User: A tryptophan sits on one strand of my target site, on the bacterial ribosomal silencing factor RsfS. What does a nanobody need in order to bind around it?

The target: MSPQDLARYVAALAYEKKARDIVVLDVEALVRYCDSFVLCTASNPRQVRAIANHLLRELKGFEGLRRGSVEGLNTARWVLVDFGDIVVHVFDEEARVFYDLDGLWSDAPKVELGDLAALLPDRTPMTQAG

The starting nanobody: QVQLVESGGGPVEAGGSLRLSCAASGRYVRNYDIAWFRQAPGKEREFLSVLKAIDESTSIADSVKGRFTMSRDPAKITVYLQMNGLKPEDTAVYYCAAGFAFPVSGYDKPEYYDDWGQGTQVTVSS

The predicted pose of the binder on its target:
């Protein structure tokens, strides 16, 4: 999986939890610690935590990613989830505007997302055995 | 980009106190972790403390814990280092530094900070 495909998949998982305003930035030329930022917006602190926790669960042990670590969960206005080469920033609506990472990183190329829903794993339950 | 200007250094007698200030400015200053480092002559830069942008939590190096305290004045976007019980071995140039919200394990490494102040000299006499 290419670095961009991996970042798109992470974005798709955020989308699955109803994240909005999802942007993937190629920052490999701009920062020393990762290749991509995934930015997204949630409506309230509960959804911020839900997105972060979903990413941590779904990407646990995922090939090409480090074990996730997280900052900011207590306040849940701005949460950083660190998977090594990909760092995810989850904001509530007010924080997305206030911190303006879109502006701060305006020089970073944006990765084309395409149809994020099409990237998601099949969520059909196993046929019931009983 | 964050602009950083340190002040409050100077001579002080052993056992004394100083409060260093770091005036931080820039369009995106609130997005940055702000840290204090020091460098004695002939030595590497030593991490002292960091204030994290994401949740305003702080970490203090074990070598100065109990003597040094970091704080912020939100109204003025100024970061402080309160230094008590100063010793001759605290003599150094003290720097503040700013880095964008990087991984938890990187805050004590100088190479992860993008912007640095000019430094302020602290000289502790016997």
């Amino acid at each position: 999986m290419s670095p961009q495909d991996l970042a798109r998949y992470v974005a798709a998982l955020a989308y699955e939890k109803k994240a909005r305003d999802i942007v993937v930035l190629d920052v490999e030329a701009l920062v020393r610690y990762c290749d991509s930022f995934v930015l997204c917006t949630a409506s309230n602190p509960r959804q911020v935590r839900a997105i972060a926790n979903h990413l941590l669960r779904e990407l646990k042990g995922f090939e090409g990613l480090r074990r996730g670590s997280v900052e900011g969960l207590n306040t849940a206005r701005w949460v950083l989830v660190d998977f090594g080469d990909i760092v995810v920033h989850v904001f509530d609506e007010e924080a997305r505007v206030f911190y303006d990472l879109d502006g701060l990183w305006s020089d970073a190329p944006k990765v084309e997302l395409g149809d994020l829903a099409a990237l998601l794993p099949d969520r059909t339950p196993m046929t019931q055995a009983g | 980009q964050v602009q950083l200007v340190e002040s409050g250094g100077g001579p002080v007698e052993a056992g004394g106190s100083l409060r260093l200030s770091c005036a931080a400015s820039g369009r995106y200053v609130r997005n940055y972790d702000i840290a204090w480092f020091r460098q004695a002559p002939g030595k590497e830069r030593e991490f002292l403390s960091v204030l994290k942008a994401i949740d305003e939590s702080t970490s203090i190096a074990d070598s100065v814990k109990g003597r040094f305290t970091m704080s912020r004045d939100p109204a003025k976007i100024t970061v402080y280092l309160q230094m008590n019980g100063l010793k001759p071995e605290d003599t150094a140039v003290y720097y503040c530094a700013a880095g964008f919200a990087f991984p938890v394990s990187g805050y004590d490494k100088p190479e992860y900070y993008d912007d640095w102040g000019q430094g302020t000299q602290v000289t502790v006499s016997s």

Model: That residue is Trp78, and the binder's Ile54, Phe100 and Ala101 rest against it, numbering sequentially along each chain rather than by an antibody scheme. However plausible they look, all structures and binding effects here are computed, not measured.

User: Does Y28N/Y32L leave the target bound more firmly than the starting design does?

Model: No, less firmly, by prediction. In CDR1, Tyr28 hydrogen-bonds to target Asp100 and the Leu104 backbone, whereas the shorter asparagine only grazes Leu104. Binder position 32 also loses a faint touch on that leucine. Losing Tyr28 is the likelier cause, though the pair doesn't isolate it.

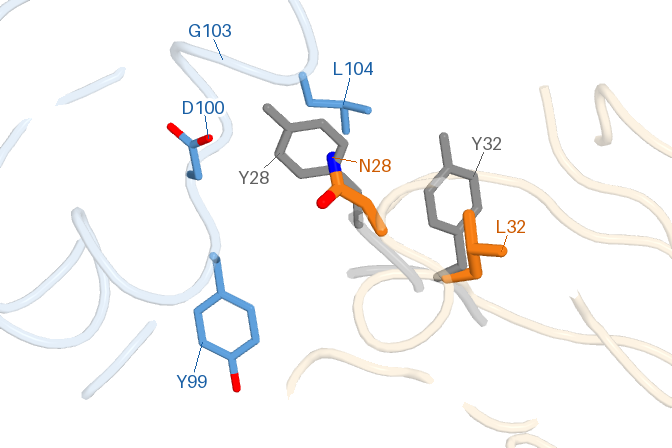
Y28N/Y32L beside target Asp100 and Leu104, with old side chains gray, new ones orange and target residues blue. The close-ups each come from a single predicted structure, whose polar contacts are dashed; the text follows the consensus of the predictions, so the two can differ.

User: Would ordering F100L give me a better binder than I have now?

Model: No, a roughly equivalent one is predicted. Phe100 in CDR3 fills a largely hydrophobic pocket formed by target Phe37, Trp78, His89, Leu101, Leu104 and Trp105. Leucine reaches only the last two, at surprisingly little cost. The starting design remains the incumbent, the best so far.

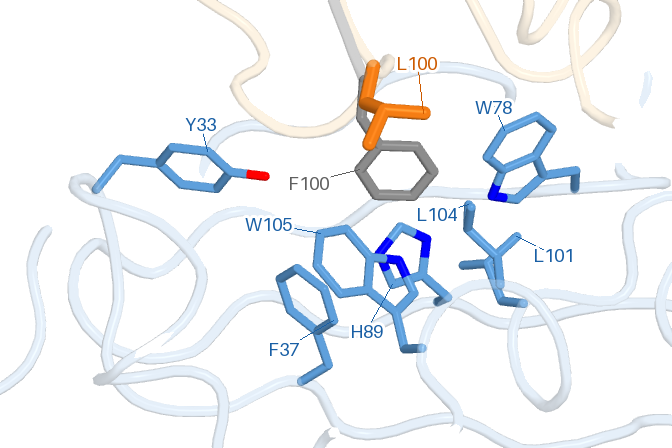
F100L among target Phe37, Trp78, Leu104 and Trp105.

User: Gain, loss or no change from S105R?

Model: A predicted gain. Ser105 in CDR3 has no stable partner, but arginine reaches target Asp82 to form a salt bridge and hydrogen-bonds to the backbones of Tyr33 and Gly84. Binder Pro103 also picks up target Leu80 and Val87. Together these apparently outweigh repulsion from the target's nearby Arg66. This mutant becomes the incumbent.

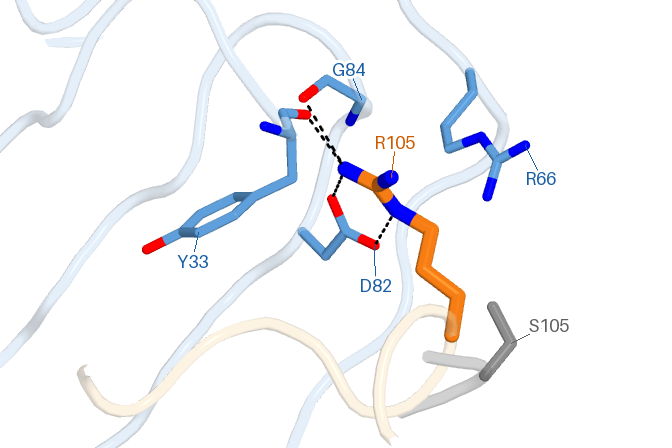
S105R with target Tyr33, Arg66, Asp82 and Gly84.

User: By your best estimate, does F100Y strengthen, weaken or preserve binding?

Model: Weakens, by this estimate. Tyrosine stays in the pocket but loses target Trp78 and His89. Its hydroxyl may be hard to accommodate in such nonpolar surroundings.

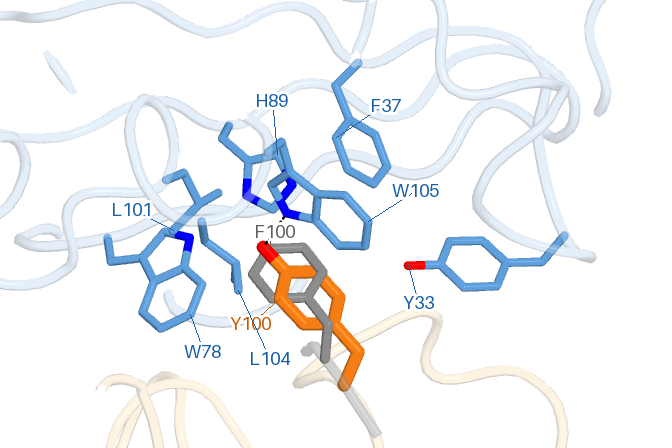
F100Y among target Phe37, Trp78, His89 and Trp105.

User: Say we engineer Y28I into the binder. Gain, loss or no real change?

Model: A loss, as modelled. Isoleucine still touches target Asp100, but its side chain cannot hydrogen-bond to it, and the contact with Leu104 goes. Tyrosine's reach and hydroxyl both seem useful.

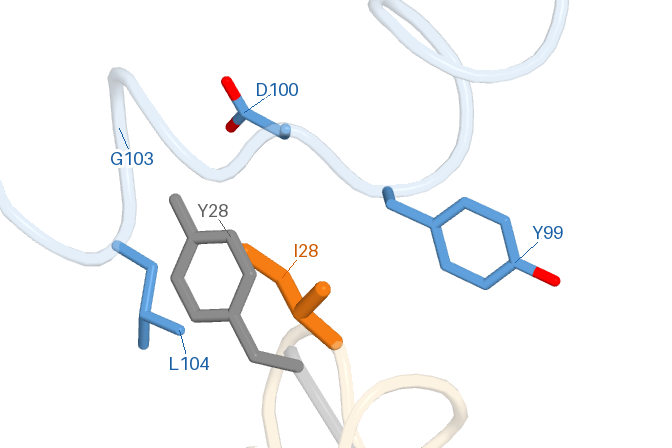
Y28I beside target Asp100 and Leu104.

User: What does P103H do to affinity?

Model: It lowers predicted affinity. Pro103 in CDR3 nestles against target Tyr33, Leu80, Asp82 and Val87, and histidine keeps only Tyr33. Despite a few new contacts elsewhere, binder Val104 and Arg105 lose their hydrogen bonds to target Glu71 and Tyr33, respectively. Proline's compact, rigid ring probably holds this loop in position.

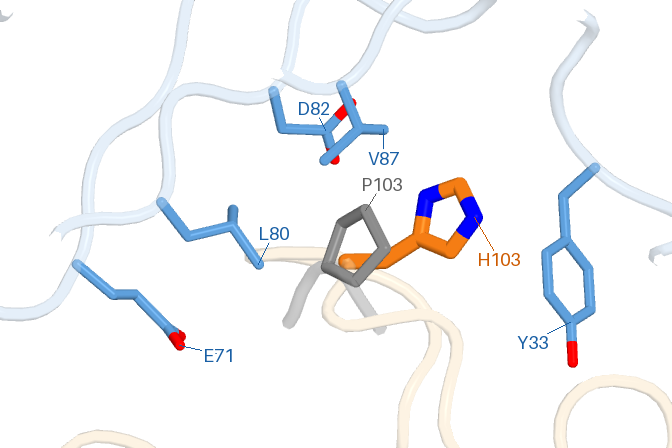
P103H against target Tyr33, Leu80, Asp82 and Val87.

User: I'm curious whether R30N/R105I holds the target more firmly than the incumbent does.

Model: No, less firmly in the prediction. Asn30 in CDR1 lies against target Phe98, as arginine does. Ile105, however, gives up the salt bridge and hydrogen bonds and merely brushes target Arg66, while binder Pro103 loses Leu80 and Val87. That points to position 105, without clearing R30N.

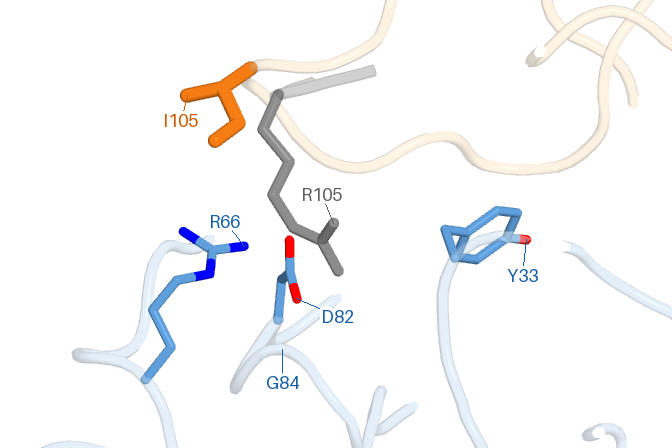
R105I with target Tyr33, Arg66, Asp82 and Gly84.

User: Would R30N/F102Y give me a better binder?

Model: No, a far worse one is predicted. Both positions keep their target partners, Phe98 for 30 and Tyr33 for 102. Nearby, binder Pro103 loses target Val87, and Arg105 loses its hydrogen bond to Tyr33 and its packing against Asp82. The added hydroxyl may displace CDR3, but neither substitution is tested alone.

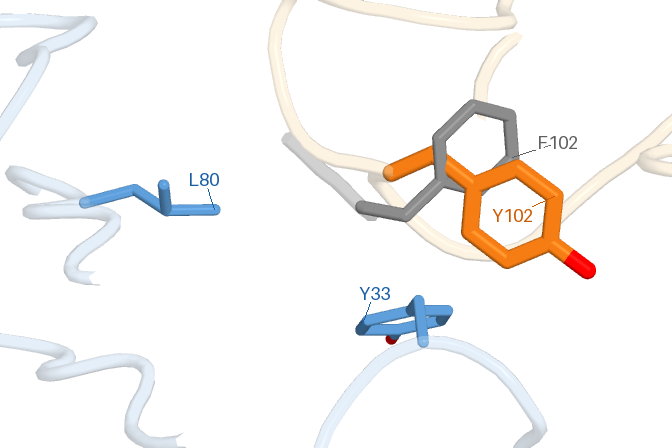
F102Y beside target Tyr33 and Leu80.

User: Gain, loss or no change from F100L, now that the binder carries Arg105?

Model: A computed loss. Leucine again retains only target Leu104 and Trp105. The contacts don't reveal why this now matters, but a substitution tolerated in one background can evidently be costly in another.

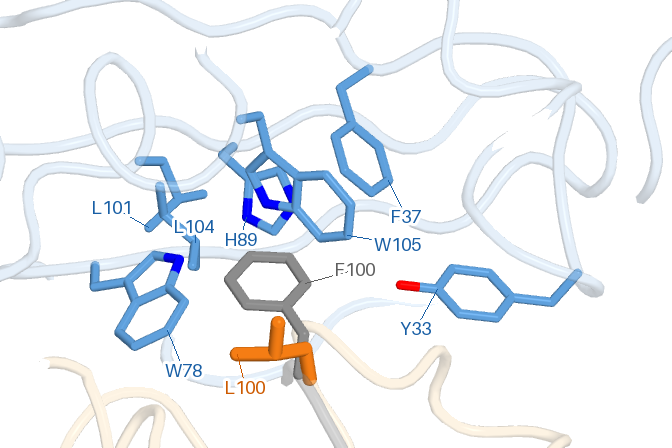
F100L among target Trp78, His89, Leu104 and Trp105.

User: What is your estimate for I54V: does it strengthen, weaken or preserve binding?

Model: Strengthens, by this estimate. In CDR2, the smaller valine keeps target Glu71 and Trp78 and lets go of Val79 and Leu80, while binder Asp55 gains contact with target Gly72. Trimming a carbon may let the loop settle better. The incumbent now carries I54V/S105R.

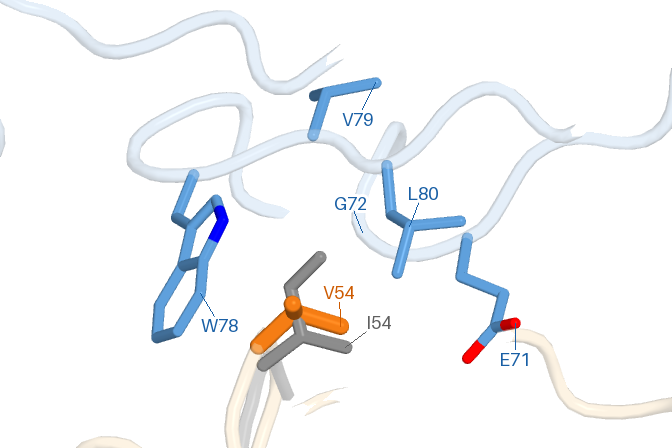
I54V with target Glu71, Gly72, Trp78 and Leu80.

User: Say we introduce A53M. Gain, loss or no real change?

Model: A predicted loss. Ala53 in CDR2 sits against target Trp78. Methionine finds no lasting contact, and binder Phe100 loses that tryptophan too, suggesting there is little room for a long side chain.

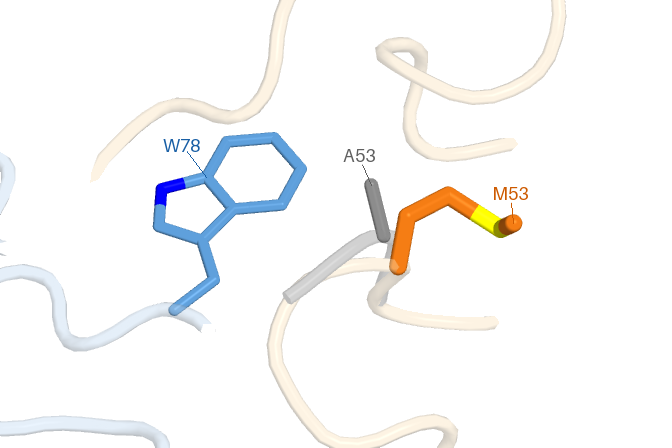
A53M beside target Trp78.

User: What does Y112E do to affinity?

Model: Nothing meaningful; predicted affinity holds steady. Tyr112 in CDR3 leans on target Arg32 and Tyr33, which glutamate only skims, and binder Pro103 loses Val87. This packing appears dispensable here, and the incumbent stays.

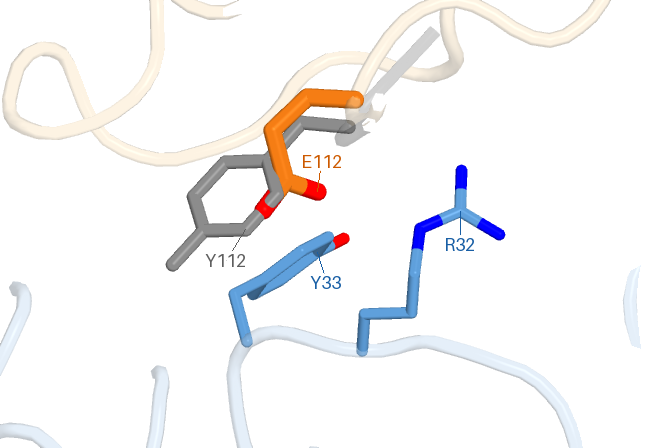
Y112E beside target Arg32 and Tyr33.

User: Does V104I leave the target bound more firmly?

Model: No, about as firmly, as modelled. Either CDR3 residue touches target Glu71 and hydrogen-bonds to it through the binder's backbone, so the extra carbon seems to add nothing. Valine is retained.

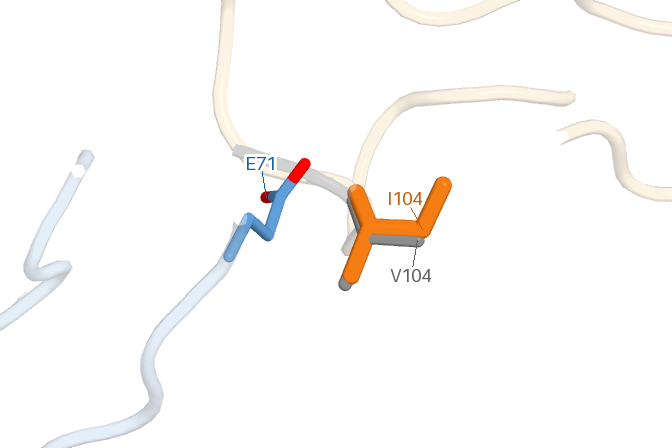
V104I beside target Glu71.

User: Would ordering F100Y on the Val54 incumbent give me a better binder?

Model: No, a much worse one is expected. Tyrosine keeps target His89 this time but again loses Trp78, and binder Pro103 comes away from target Leu80 and Val87. Both tyrosine mutants are consistent with a pocket that tolerates a hydroxyl poorly.

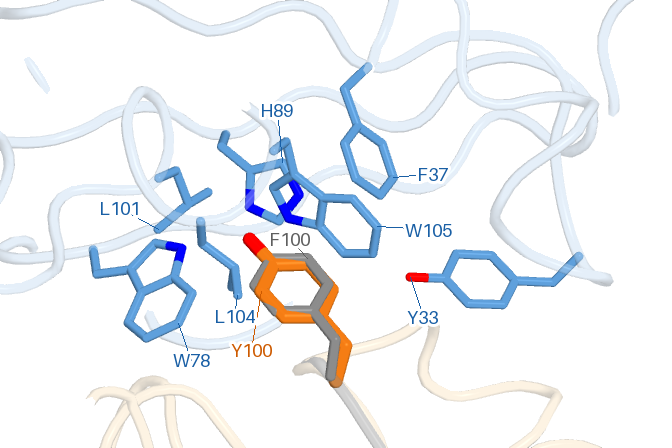
F100Y among target Trp78, His89, Leu101 and Leu104.

User: Gain, loss or no change from V54W/F100V?

Model: A large predicted loss. Trp54 adds contacts with target Gly72 and Leu80, but binder Ala53 and Asp55 lose theirs with Trp78 and Gly72. Val100 reaches only target Trp105. Crowding in CDR2 and an underfilled pocket could both contribute.

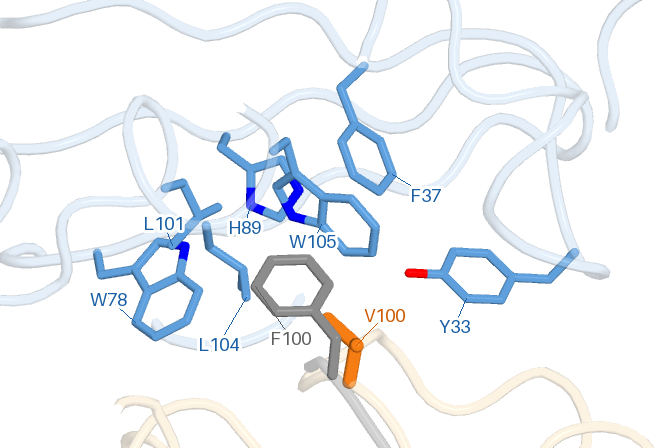
F100V among target Phe37, Trp78, Leu104 and Trp105.

User: Would you estimate that R30H/Y32L strengthens, weakens or preserves binding?

Model: Strengthens, by this estimate, so both substitutions join the incumbent. His30 keeps the contact with target Phe98, Leu32 gives up a faint touch on Leu104, and binder Phe100 actually loses target Phe37, Trp78 and His89. These contacts don't explain the gain, and neither substitution can be credited alone.

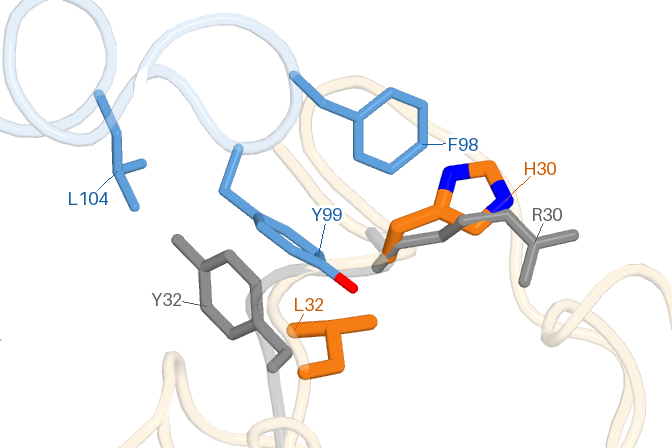
R30H/Y32L near target Phe98, Tyr99 and Leu104.

User: Say we engineer in Y28R/Y112A. Gain, loss or no real change?

Model: A large loss is predicted. Arg28 forms a salt bridge with target Asp100 and still touches Leu104, but lacks tyrosine's hydrogen bond to that leucine's backbone. Ala112 loses target Tyr33. Since Y112E is tolerated earlier, position 28 is the stronger suspect, though both may matter.

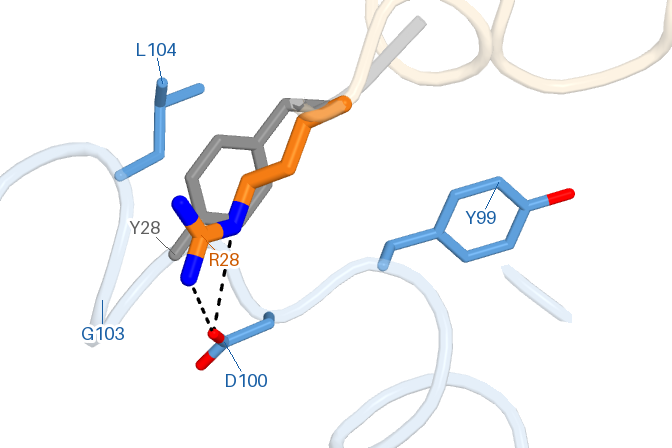
Y28R beside target Asp100 and Leu104.

User: Which design comes out best?

Model: The R30H/Y32L/I54V/S105R mutant, which is predicted to bind far better than the start and has a confidently modelled interface.

Its sequence: QVQLVESGGGPVEAGGSLRLSCAASGRYVHNLDIAWFRQAPGKEREFLSVLKAVDESTSIADSVKGRFTMSRDPAKITVYLQMNGLKPEDTAVYYCAAGFAFPVRGYDKPEYYDDWGQGTQVTVSS

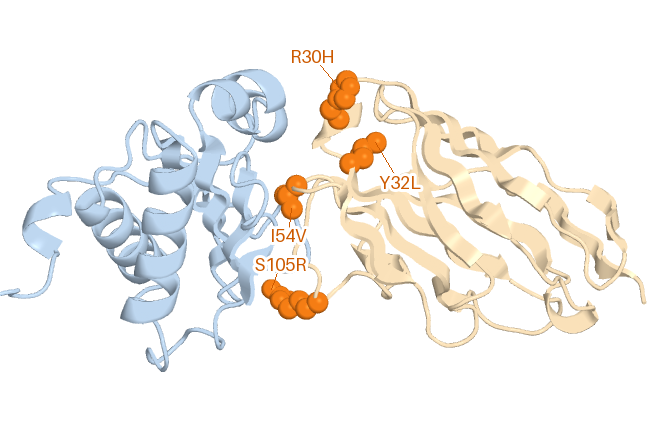
The whole final complex, with the target pale blue, the binder pale orange and side chains that differ from the start as orange spheres.

User: So what does this target want from a binder?

Model: In CDR3, the predictions favor arginine at 105 to pair with target Asp82, proline at 103 against target Tyr33, Leu80 and Val87, and phenylalanine at 100, even though it retains only target Leu104 in the final model. In CDR1, they favor Tyr28 for hydrogen bonding to target Asp100 and the Leu104 backbone, along with His30 and Leu32 as a pair. In CDR2, the small Ala53 and Val54 suit target Trp78, beside a salt bridge from binder Lys52 to target Glu71 that no mutant tests.

Binder positions 104 and 112 show some tolerance. The predictions argue against bulk at 53, a hydroxyl or a smaller side chain at 100, and replacing Tyr28, Pro103 or Arg105. Tryptophan at 54 and tyrosine at 102 also warrant caution, though each appears only in a double mutant.